# Shaping a helical minibinder against a death-on-curing protein

An arginine sits near the start of a helix in the target, a death-on-curing family protein from Corynebacterium. On one side of it lies a short aspartate-glycine loop, and on the other a surface of leucines and aromatic rings.

Target sequence: MDIRQVFSLEVIKPLLEELGFVARDWGLVDAALQPPFSTFGGHEFYPDAFSKTAALISSIEDGHPFIDGNKRVGLYLATLMLKAHGLDSFRVPDDEFFDILCRSARGELDVGEIAALLRRHFPSTPGWS

Starting design, an 84-residue minibinder: MSEEDVDPEEVERVKEEAREVLRRYREALRRRFGPDEGDDREDYVRYIRKAPRVLIKLLGPIEASLEEKRELIEELREIIEELE

Computed backbone of the complex, before any changes:
């Protein structure tokens, strides 16, 4: 299964509509879904789960593509992104996840900072992939 | 009863049941936590985080058996009961 397909508008739109979220413009939502999968020279700009999740949170919060509930959408999609990479999002404490979402919504965290805040809750595996 | 002998009417009933329980979940969250812009309550994170596994399998492109979907519906009902 391709994680990029999971986060396509075709998949995400029916999910969010069923949950009752109202987009200002689904084109804005589509645009907000793209940054996690950005490439440069054929290589992903955000190659790991934490950087992708951080980019997604930042993109939703900055783009503000929904009438209401942008923080909640960011949480749903962030949780889904971590799960799609086989990670248990519950390793991040509730209060810390909430702080990340709120600070991101206020523009207080960049992608690198969000990724670091998430990553520290997951044991590192030596990287020889 | 084999997973391969799924009655089309039963599939539709499970889909409708899933939609109803999702509606209840959405309403329970809104009733408990209110609109997003006024919500600074960190405990909504706990309840929202329980749902994504359930939601992706109920609504997502990943095929789930009818029996698995029924189990996920019950799991979501338990989350709703905690919210209410």
């Amino acid at each position: 299964m391709d994680i990029r397909q999971v986060f396509s508008l075709e998949v995400i739109k029916p999910l969010l509509e069923e949950l009752g979220f109202v987009a200002r413009d689904w084109g804005l939502v589509d645009a907000a879904l793209q940054p996690p999968f950005s490439t440069f020279g054929g290589h992903e700009f955000y190659p790991d789960a934490f950087s992708k999740t951080a980019a997604l949170i930042s993109s939703i919060e900055d783009g503000h593509p929904f009438i209401d509930g942008n923080k909640r959408v960011g949480l749903y999609l962030a949780t889904l992104m971590l799960k799609a990479h086989g990670l248990d999002s519950f390793r991040v404490p509730d209060d810390e996840f909430f702080d990340i979402l709120c600070r991101s919504a206020r523009g207080e965290l960049d992608v690198g900072e969000i990724a670091a805040l998430l990553r520290r809750h997951f044991p590192s595996t030596p990287g020889w992939s | 009863m084999s997973e391969e002998d799924v009655d089309p009417e039963e599939v539709e009933r499970v889909k409708e049941e899933a939609r109803e329980v999702l509606r209840r979940y959405r309403e329970a969250l809104r009733r408990r936590f209110g609109p997003d812009e006024g919500d600074d309550r960190e405990d909504y994170v706990r309840y929202i985080r329980k749902a994504p596994r359930v939601l992706i399998k109920l609504l997502g492109p990943i095929e789930a058996s009818l029996e698995e979907k029924r189990e996920l519906i019950e799991e979501l009902r338990e989350i709703i009961e905690e919210l209410e």

The binder lays its second helix across target L75, Y76, F90 and F98. Its first helix meets target E18 and L19, and the loop between the helices reaches target D68 and R72. All structures and binding effects here are a prediction model's estimates, and none is measured. Each round makes substitutions in the incumbent, the best binder so far.

## The edges of the site

Round 1 tries G34W+L59Y, a poorer predicted binder than the starting design. Binder G34 donates or accepts a backbone hydrogen bond with target R72, and L59 rests against target L15 and E18. The variant has no reliable pose, so its contacts cannot be read. Lost loop flexibility or crowding by either ring could be responsible.

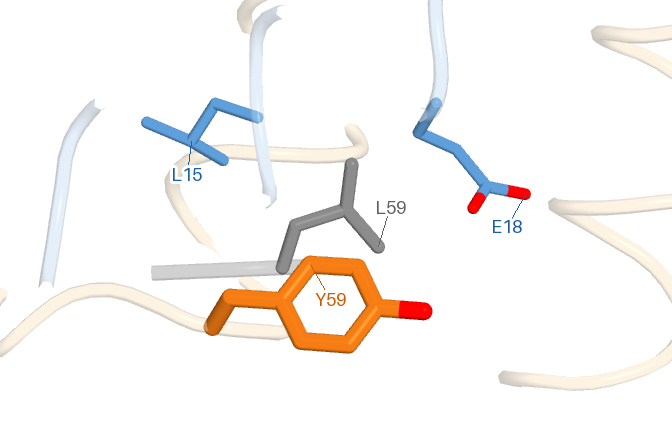
L59Y beside target L15 and E18, with the old side chain gray, the new one orange and target residues blue. Each close-up shows one of several predicted models, with close polar atoms joined by dashes; the text goes by what most predictions agree on, which may be fewer bonds.

In round 2, R19V+L55Q leaves predicted affinity about level. Binder R19 only grazes target E18, and valine makes no lasting contact. In the second helix, Q55 keeps the leucine's contacts with target L19 and Y76, adding hydrogen bonds to Y76 and the L15 backbone. These may just repay the cost of shielding a polar group from water. The starting design stays.

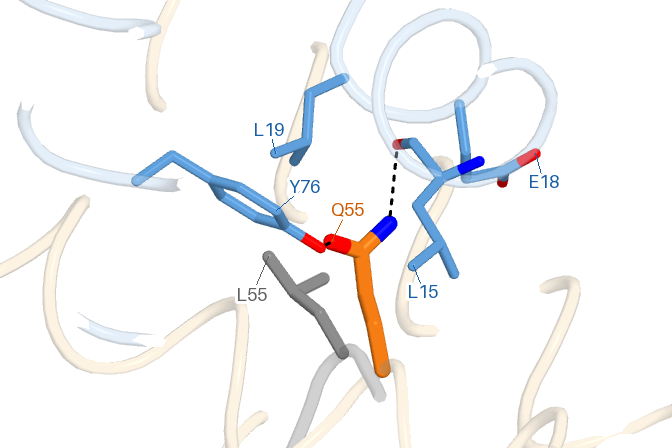
L55Q among target L15, E18, L19 and Y76.

## The second helix and its flanks

Round 3 brings L22V+R49K, which is predicted to improve binding greatly. Binder V22 touches target E18 as the leucine does. K49 retains the arginine's contacts with target F90 and F97, its hydrogen bond to the V92 backbone and its salt bridge with D94, but gives up L75 and the S89 backbone. Elsewhere, binder D36, P52 and L55 gain target R72, L80 and L15, respectively. The slimmer lysine may let the helix seat better, though neither substitution is tested alone. Both enter the incumbent.

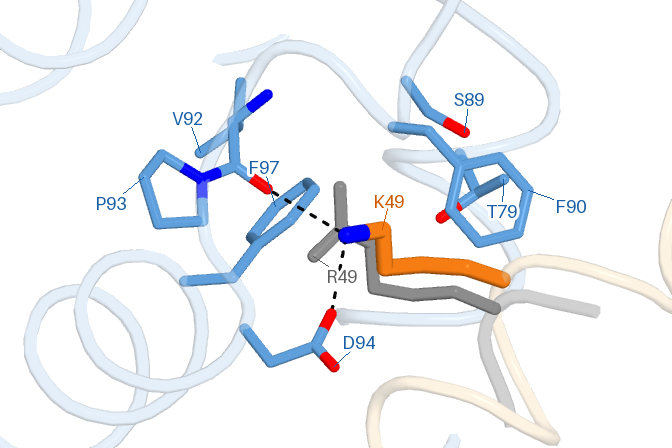
R49K with target S89, F90, V92, D94 and F97.

Y44W, in round 4, makes no appreciable difference to predicted binding. The larger ring still covers target R72, L75 and F98, and also reaches K71. Binder D39 gains a salt bridge with target R106, while D36 loses one with R72. The gains and losses may cancel, and tyrosine stays.

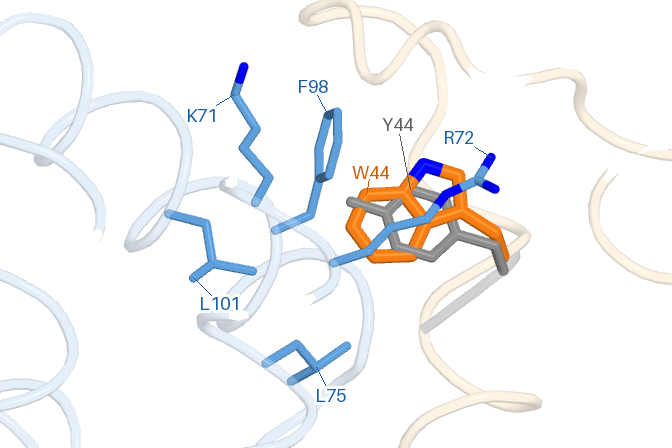
Y44W against target K71, R72, L75 and F98.

With D40E+P61T in round 5, predicted affinity is lower. Both loop positions keep their partners, with binder residue 40 skimming target F98 and residue 61 touching V11. However, binder Y25, L55 and I62 lose packing against target Y76, L15 and M1, and R53 approaches the like-charged target K83. Removing proline's constraint may loosen this end of the interface, but D40E could contribute.

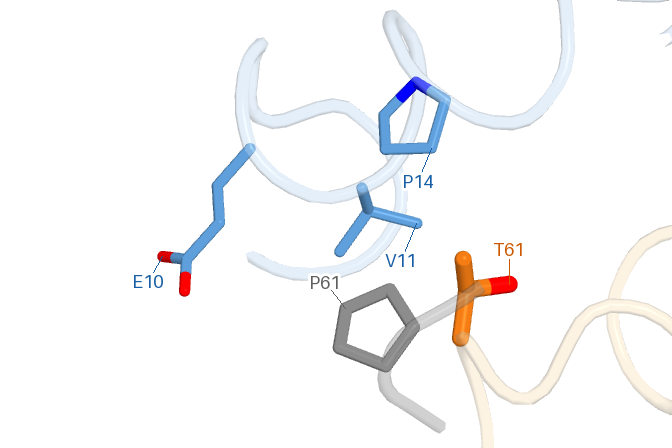
P61T near target E10, V11 and P14.

Round 6 tests R53Q, an equally good predicted binder, give or take. The arginine hardly reaches target K83, whereas neutral glutamine settles against it. Meanwhile binder D36 loses its hold on target G69 and R72, which may offset any benefit of removing a positive charge near a lysine. The incumbent stands.

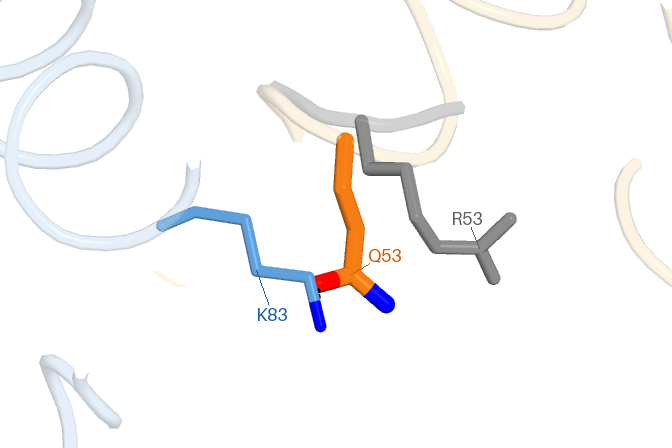
R53Q next to target K83.

Round 7's Y25W+D39L is predicted to impair binding severely. In the first helix, binder Y25 lies against target L19 and Y76 and hydrogen-bonds to the latter, while tryptophan keeps no stable contact. In the loop, D39 pairs with target R72, but leucine cannot form that salt bridge and only brushes F98. The pose shifts. Each substitution removes a polar partnership, so either could be the cause.

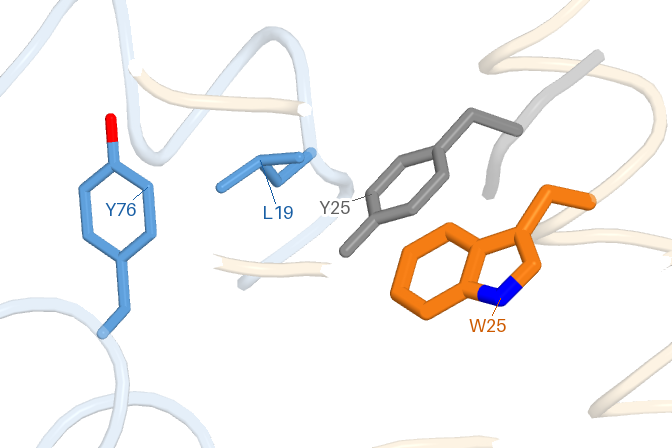
Y25W by target L19 and Y76.

V45F, in round 8, gives a far poorer predicted binder. Valine in the second helix fits against target L75, D94 and F98. Phenylalanine keeps L75 and F98 and reaches L101, but the binder moves, and its first helix loses contacts with target E18, L19 and Y76. The ring is probably too large for this space and displaces the whole binder.

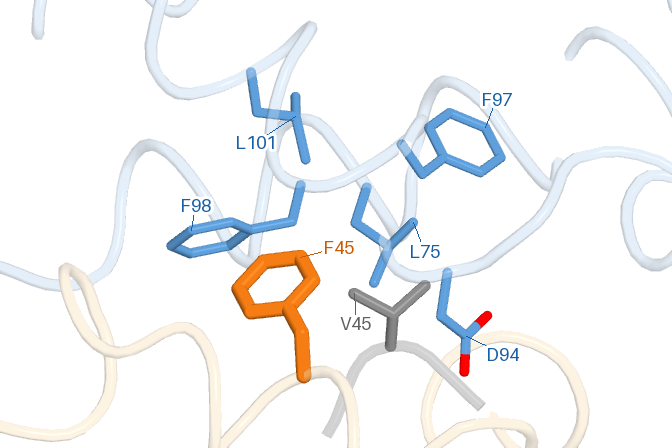
V45F amid target L75, D94, F97, F98 and L101.

Round 9 makes P52L, and predicted affinity is much higher. Proline touches target Y76, T79 and L80, while leucine keeps only T79 and L80. Along the same helix, binder K49 regains its hydrogen bond to the target S89 backbone and I56 meets K83, although a few contacts with target L15, E18 and Y76 lapse. Proline lacks the amide hydrogen that a helix uses, so leucine plausibly regularizes the backbone while still offering a nonpolar surface. The incumbent now carries L22V+R49K+P52L.

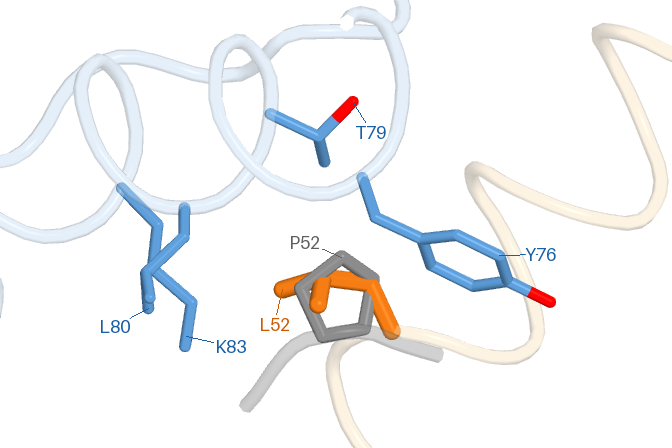
P52L with target Y76, T79, L80 and K83.

## Around target R72, D94 and F98

E37Y+K49Q, in round 10, is predicted to impair binding sharply. Binder E37 forms a salt bridge with target K71, and tyrosine finds no steady partner. Q49 touches only target L75, abandoning the S89 and V92 backbone, the F90 and F97 rings and the D94 charge. Lysine suits that site because its hydrocarbon stem can lie along rings while its charged tip meets oxygens. Losing this network is a likely cause, though E37Y may share the blame.

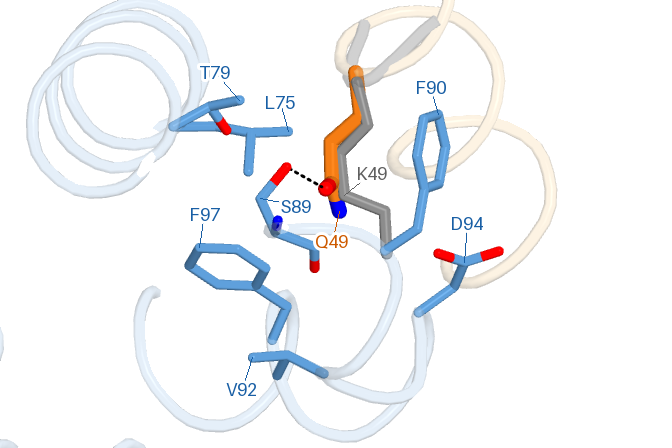
K49Q with target L75, S89, F90, V92, D94 and F97.

Predicted affinity is also far lower for R41E+V45A in round 11. Binder R41 scarcely meets target F98, while glutamate lies against it and forms a salt bridge with R72. Alanine at 45 keeps target L75 and D94 but no longer reaches F97 or F98, and binder D36 loses its backbone bond to target D68. Together with V45F, this suggests a space sized for valine, although the effect of R41E cannot be separated.

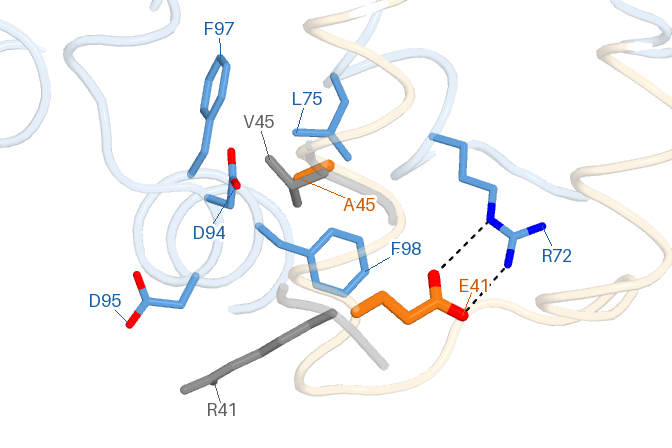
R41E+V45A facing target R72, L75, D94, F97 and F98.

Round 12 tries P35F, with essentially unchanged predicted binding. The loop proline sits at the fringe of target D68 and R72. Phenylalanine leans on D68, but binder D36 loses its backbone bond to that residue. An aromatic ring probably gains little against so polar a surface, and proline stays.

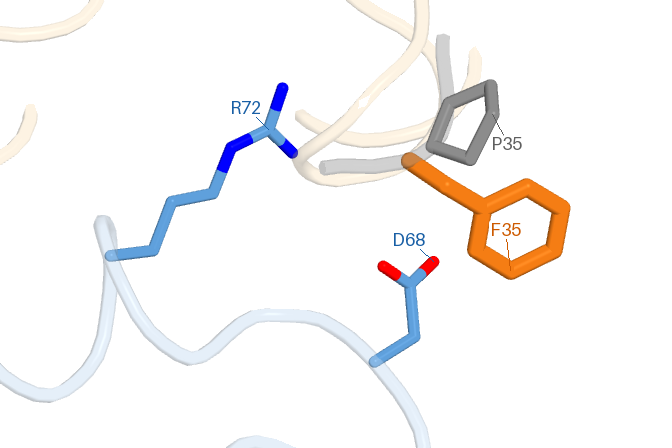
P35F beside target D68 and R72.

In round 13, E42S+L55I is predicted neither to improve nor to impair binding. Serine removes a negative charge near target D94 and touches D95 and F98. Isoleucine gives up the leucine's packing on target L19 and Y76, retaining only glancing contact with L15 and L19. Relief at one position may balance looser packing at the other, and neither is kept.

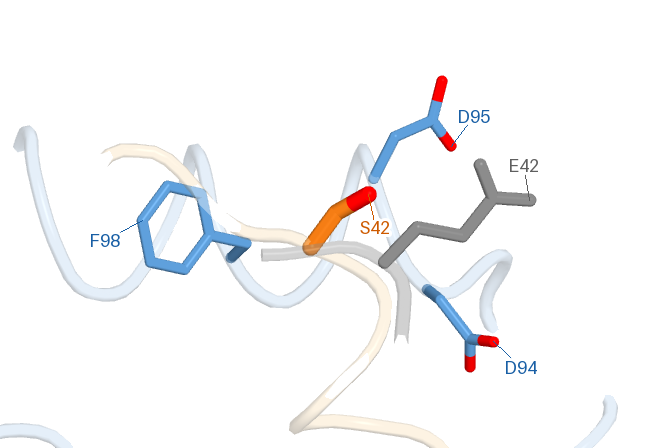
E42S near target D94, D95 and F98.

R41Y, in round 14, is a much poorer predicted binder. Tyrosine lies against target D95 and F98, making more contact than the arginine, but binder D36 loses its links to target D68, G69 and R72. Such losses are tolerated separately in other rounds, so contacts explain this only partly. Both replacements tried at 41 remove its positive charge and draw closer to F98, and either feature might disturb the preceding loop.

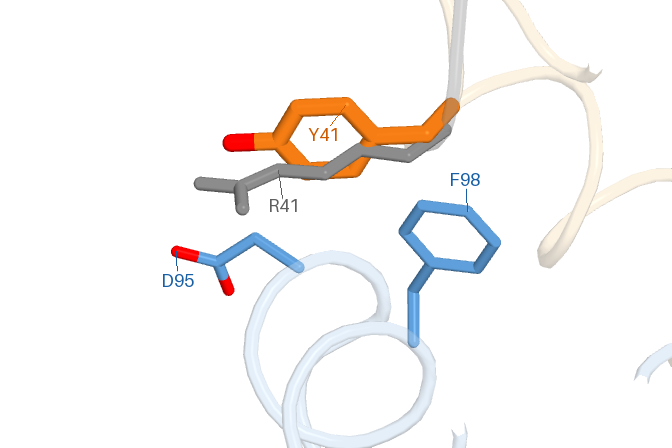
R41Y against target D95 and F98.

## The amino-terminal patch and the rim

Round 15 introduces P61L, and predicted affinity holds roughly steady. Proline touches target M1 and V11, whereas leucine touches V11 and L15, and binder I56 loses target L80. This looks like an even exchange of nonpolar contacts. It also suggests that losing proline does not by itself explain round 5, where threonine's polarity or D40E may matter. P61 is retained.

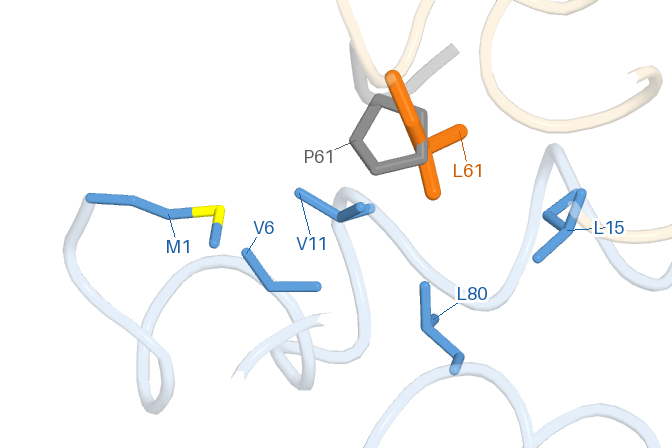
P61L among target M1, V6, V11, L15 and L80.

The I56P+L59F variant of round 16 is a poorer predicted binder. Binder P56 still touches target L80 and K83, but F59 keeps only E18 and loses L15, while binder L55 parts from target Y76. A proline may distort the helix, or the ring may fit badly. Both aromatic replacements at 59 come with a second substitution, so their role remains uncertain.

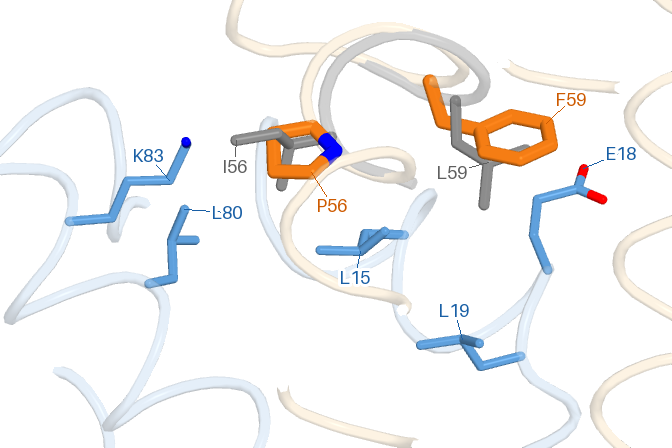
I56P+L59F with target L15, E18, L19, L80 and K83.

K50L, in round 17, has little effect on predicted binding. Lysine and leucine both rest on target F90, and binder Y25 regains packing against target Y76. The lysine's stem presumably supplies enough nonpolar surface already, so it stays.

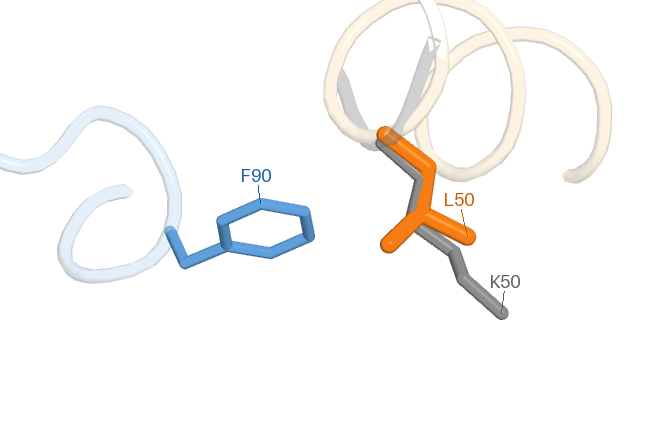
K50L against target F90.

Round 18 pairs D36E+E42R, for a predicted affinity much like the incumbent's. Binder D36 hydrogen-bonds to the target N70 and K71 backbone and forms a salt bridge with R72. Glutamate extends the backbone bonding from G69 through R72 and moves its salt bridge to K71, but loses the backbone bond to D68. R42 removes the repulsion with target D94, touches F98 and pairs with D99. The contacts do not explain why this brings no gain, and the incumbent is unchanged.

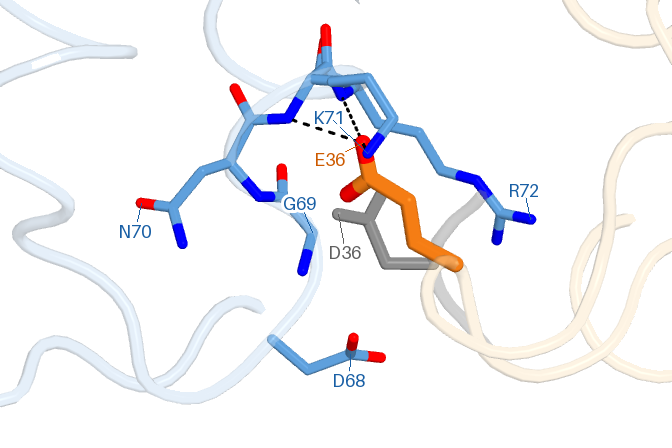
D36E alongside target D68, G69, N70, K71 and R72.

## What the target asks of a binder

The best design carries L22V+R49K+P52L. It is a far better predicted binder than the start, with a confidently modelled interface.

Final sequence: MSEEDVDPEEVERVKEEAREVVRRYREALRRRFGPDEGDDREDYVRYIKKALRVLIKLLGPIEASLEEKRELIEELREIIEELE

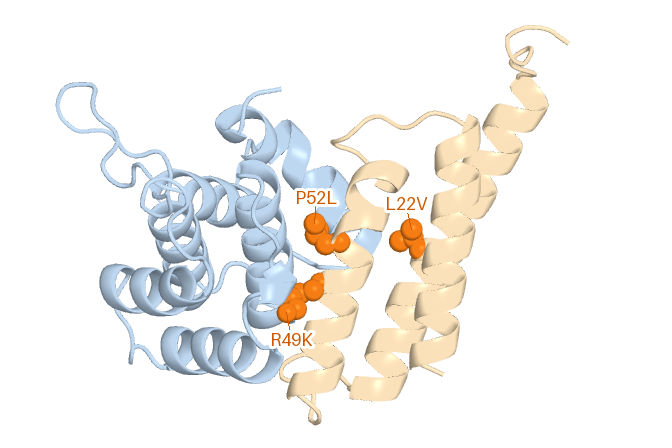
The whole final complex, with the target pale blue, the binder pale orange and the side chains that differ from the start as orange spheres.

The predictions favor a regular second helix with closely fitted nonpolar side chains: valine at binder 45 against target L75, F97 and F98, and leucine at 52 against T79 and L80. Binder Y44, I48, I56 and L59 extend that surface. At binder 49 they favor a long, positive side chain that can cross target F90 and F97 to reach D94 and nearby backbone oxygens, with lysine in the best design.

At the flanks, the predictions favor keeping binder Y25 for its hydrogen bond to target Y76, and acidic loop residues facing target K71 and R72, with aspartate or glutamate at 36. Arginine at 41 appears worth keeping despite its slight direct contact. Binder positions 35, 42, 44, 50, 53 and 55 accept the alternatives tried without clear gain, as does leucine at 61.

The predictions disfavor bulky rings at binder 41 and 45 and proline at 52. With less certainty, because these changes come in pairs, they also disfavor proline at 56, rings at 59, alanine at 45 and removing the charges at 37, 39 or 49. Added contacts do not reliably raise predicted affinity, and the favored side chains are those that fit while leaving the rest of the binder well seated.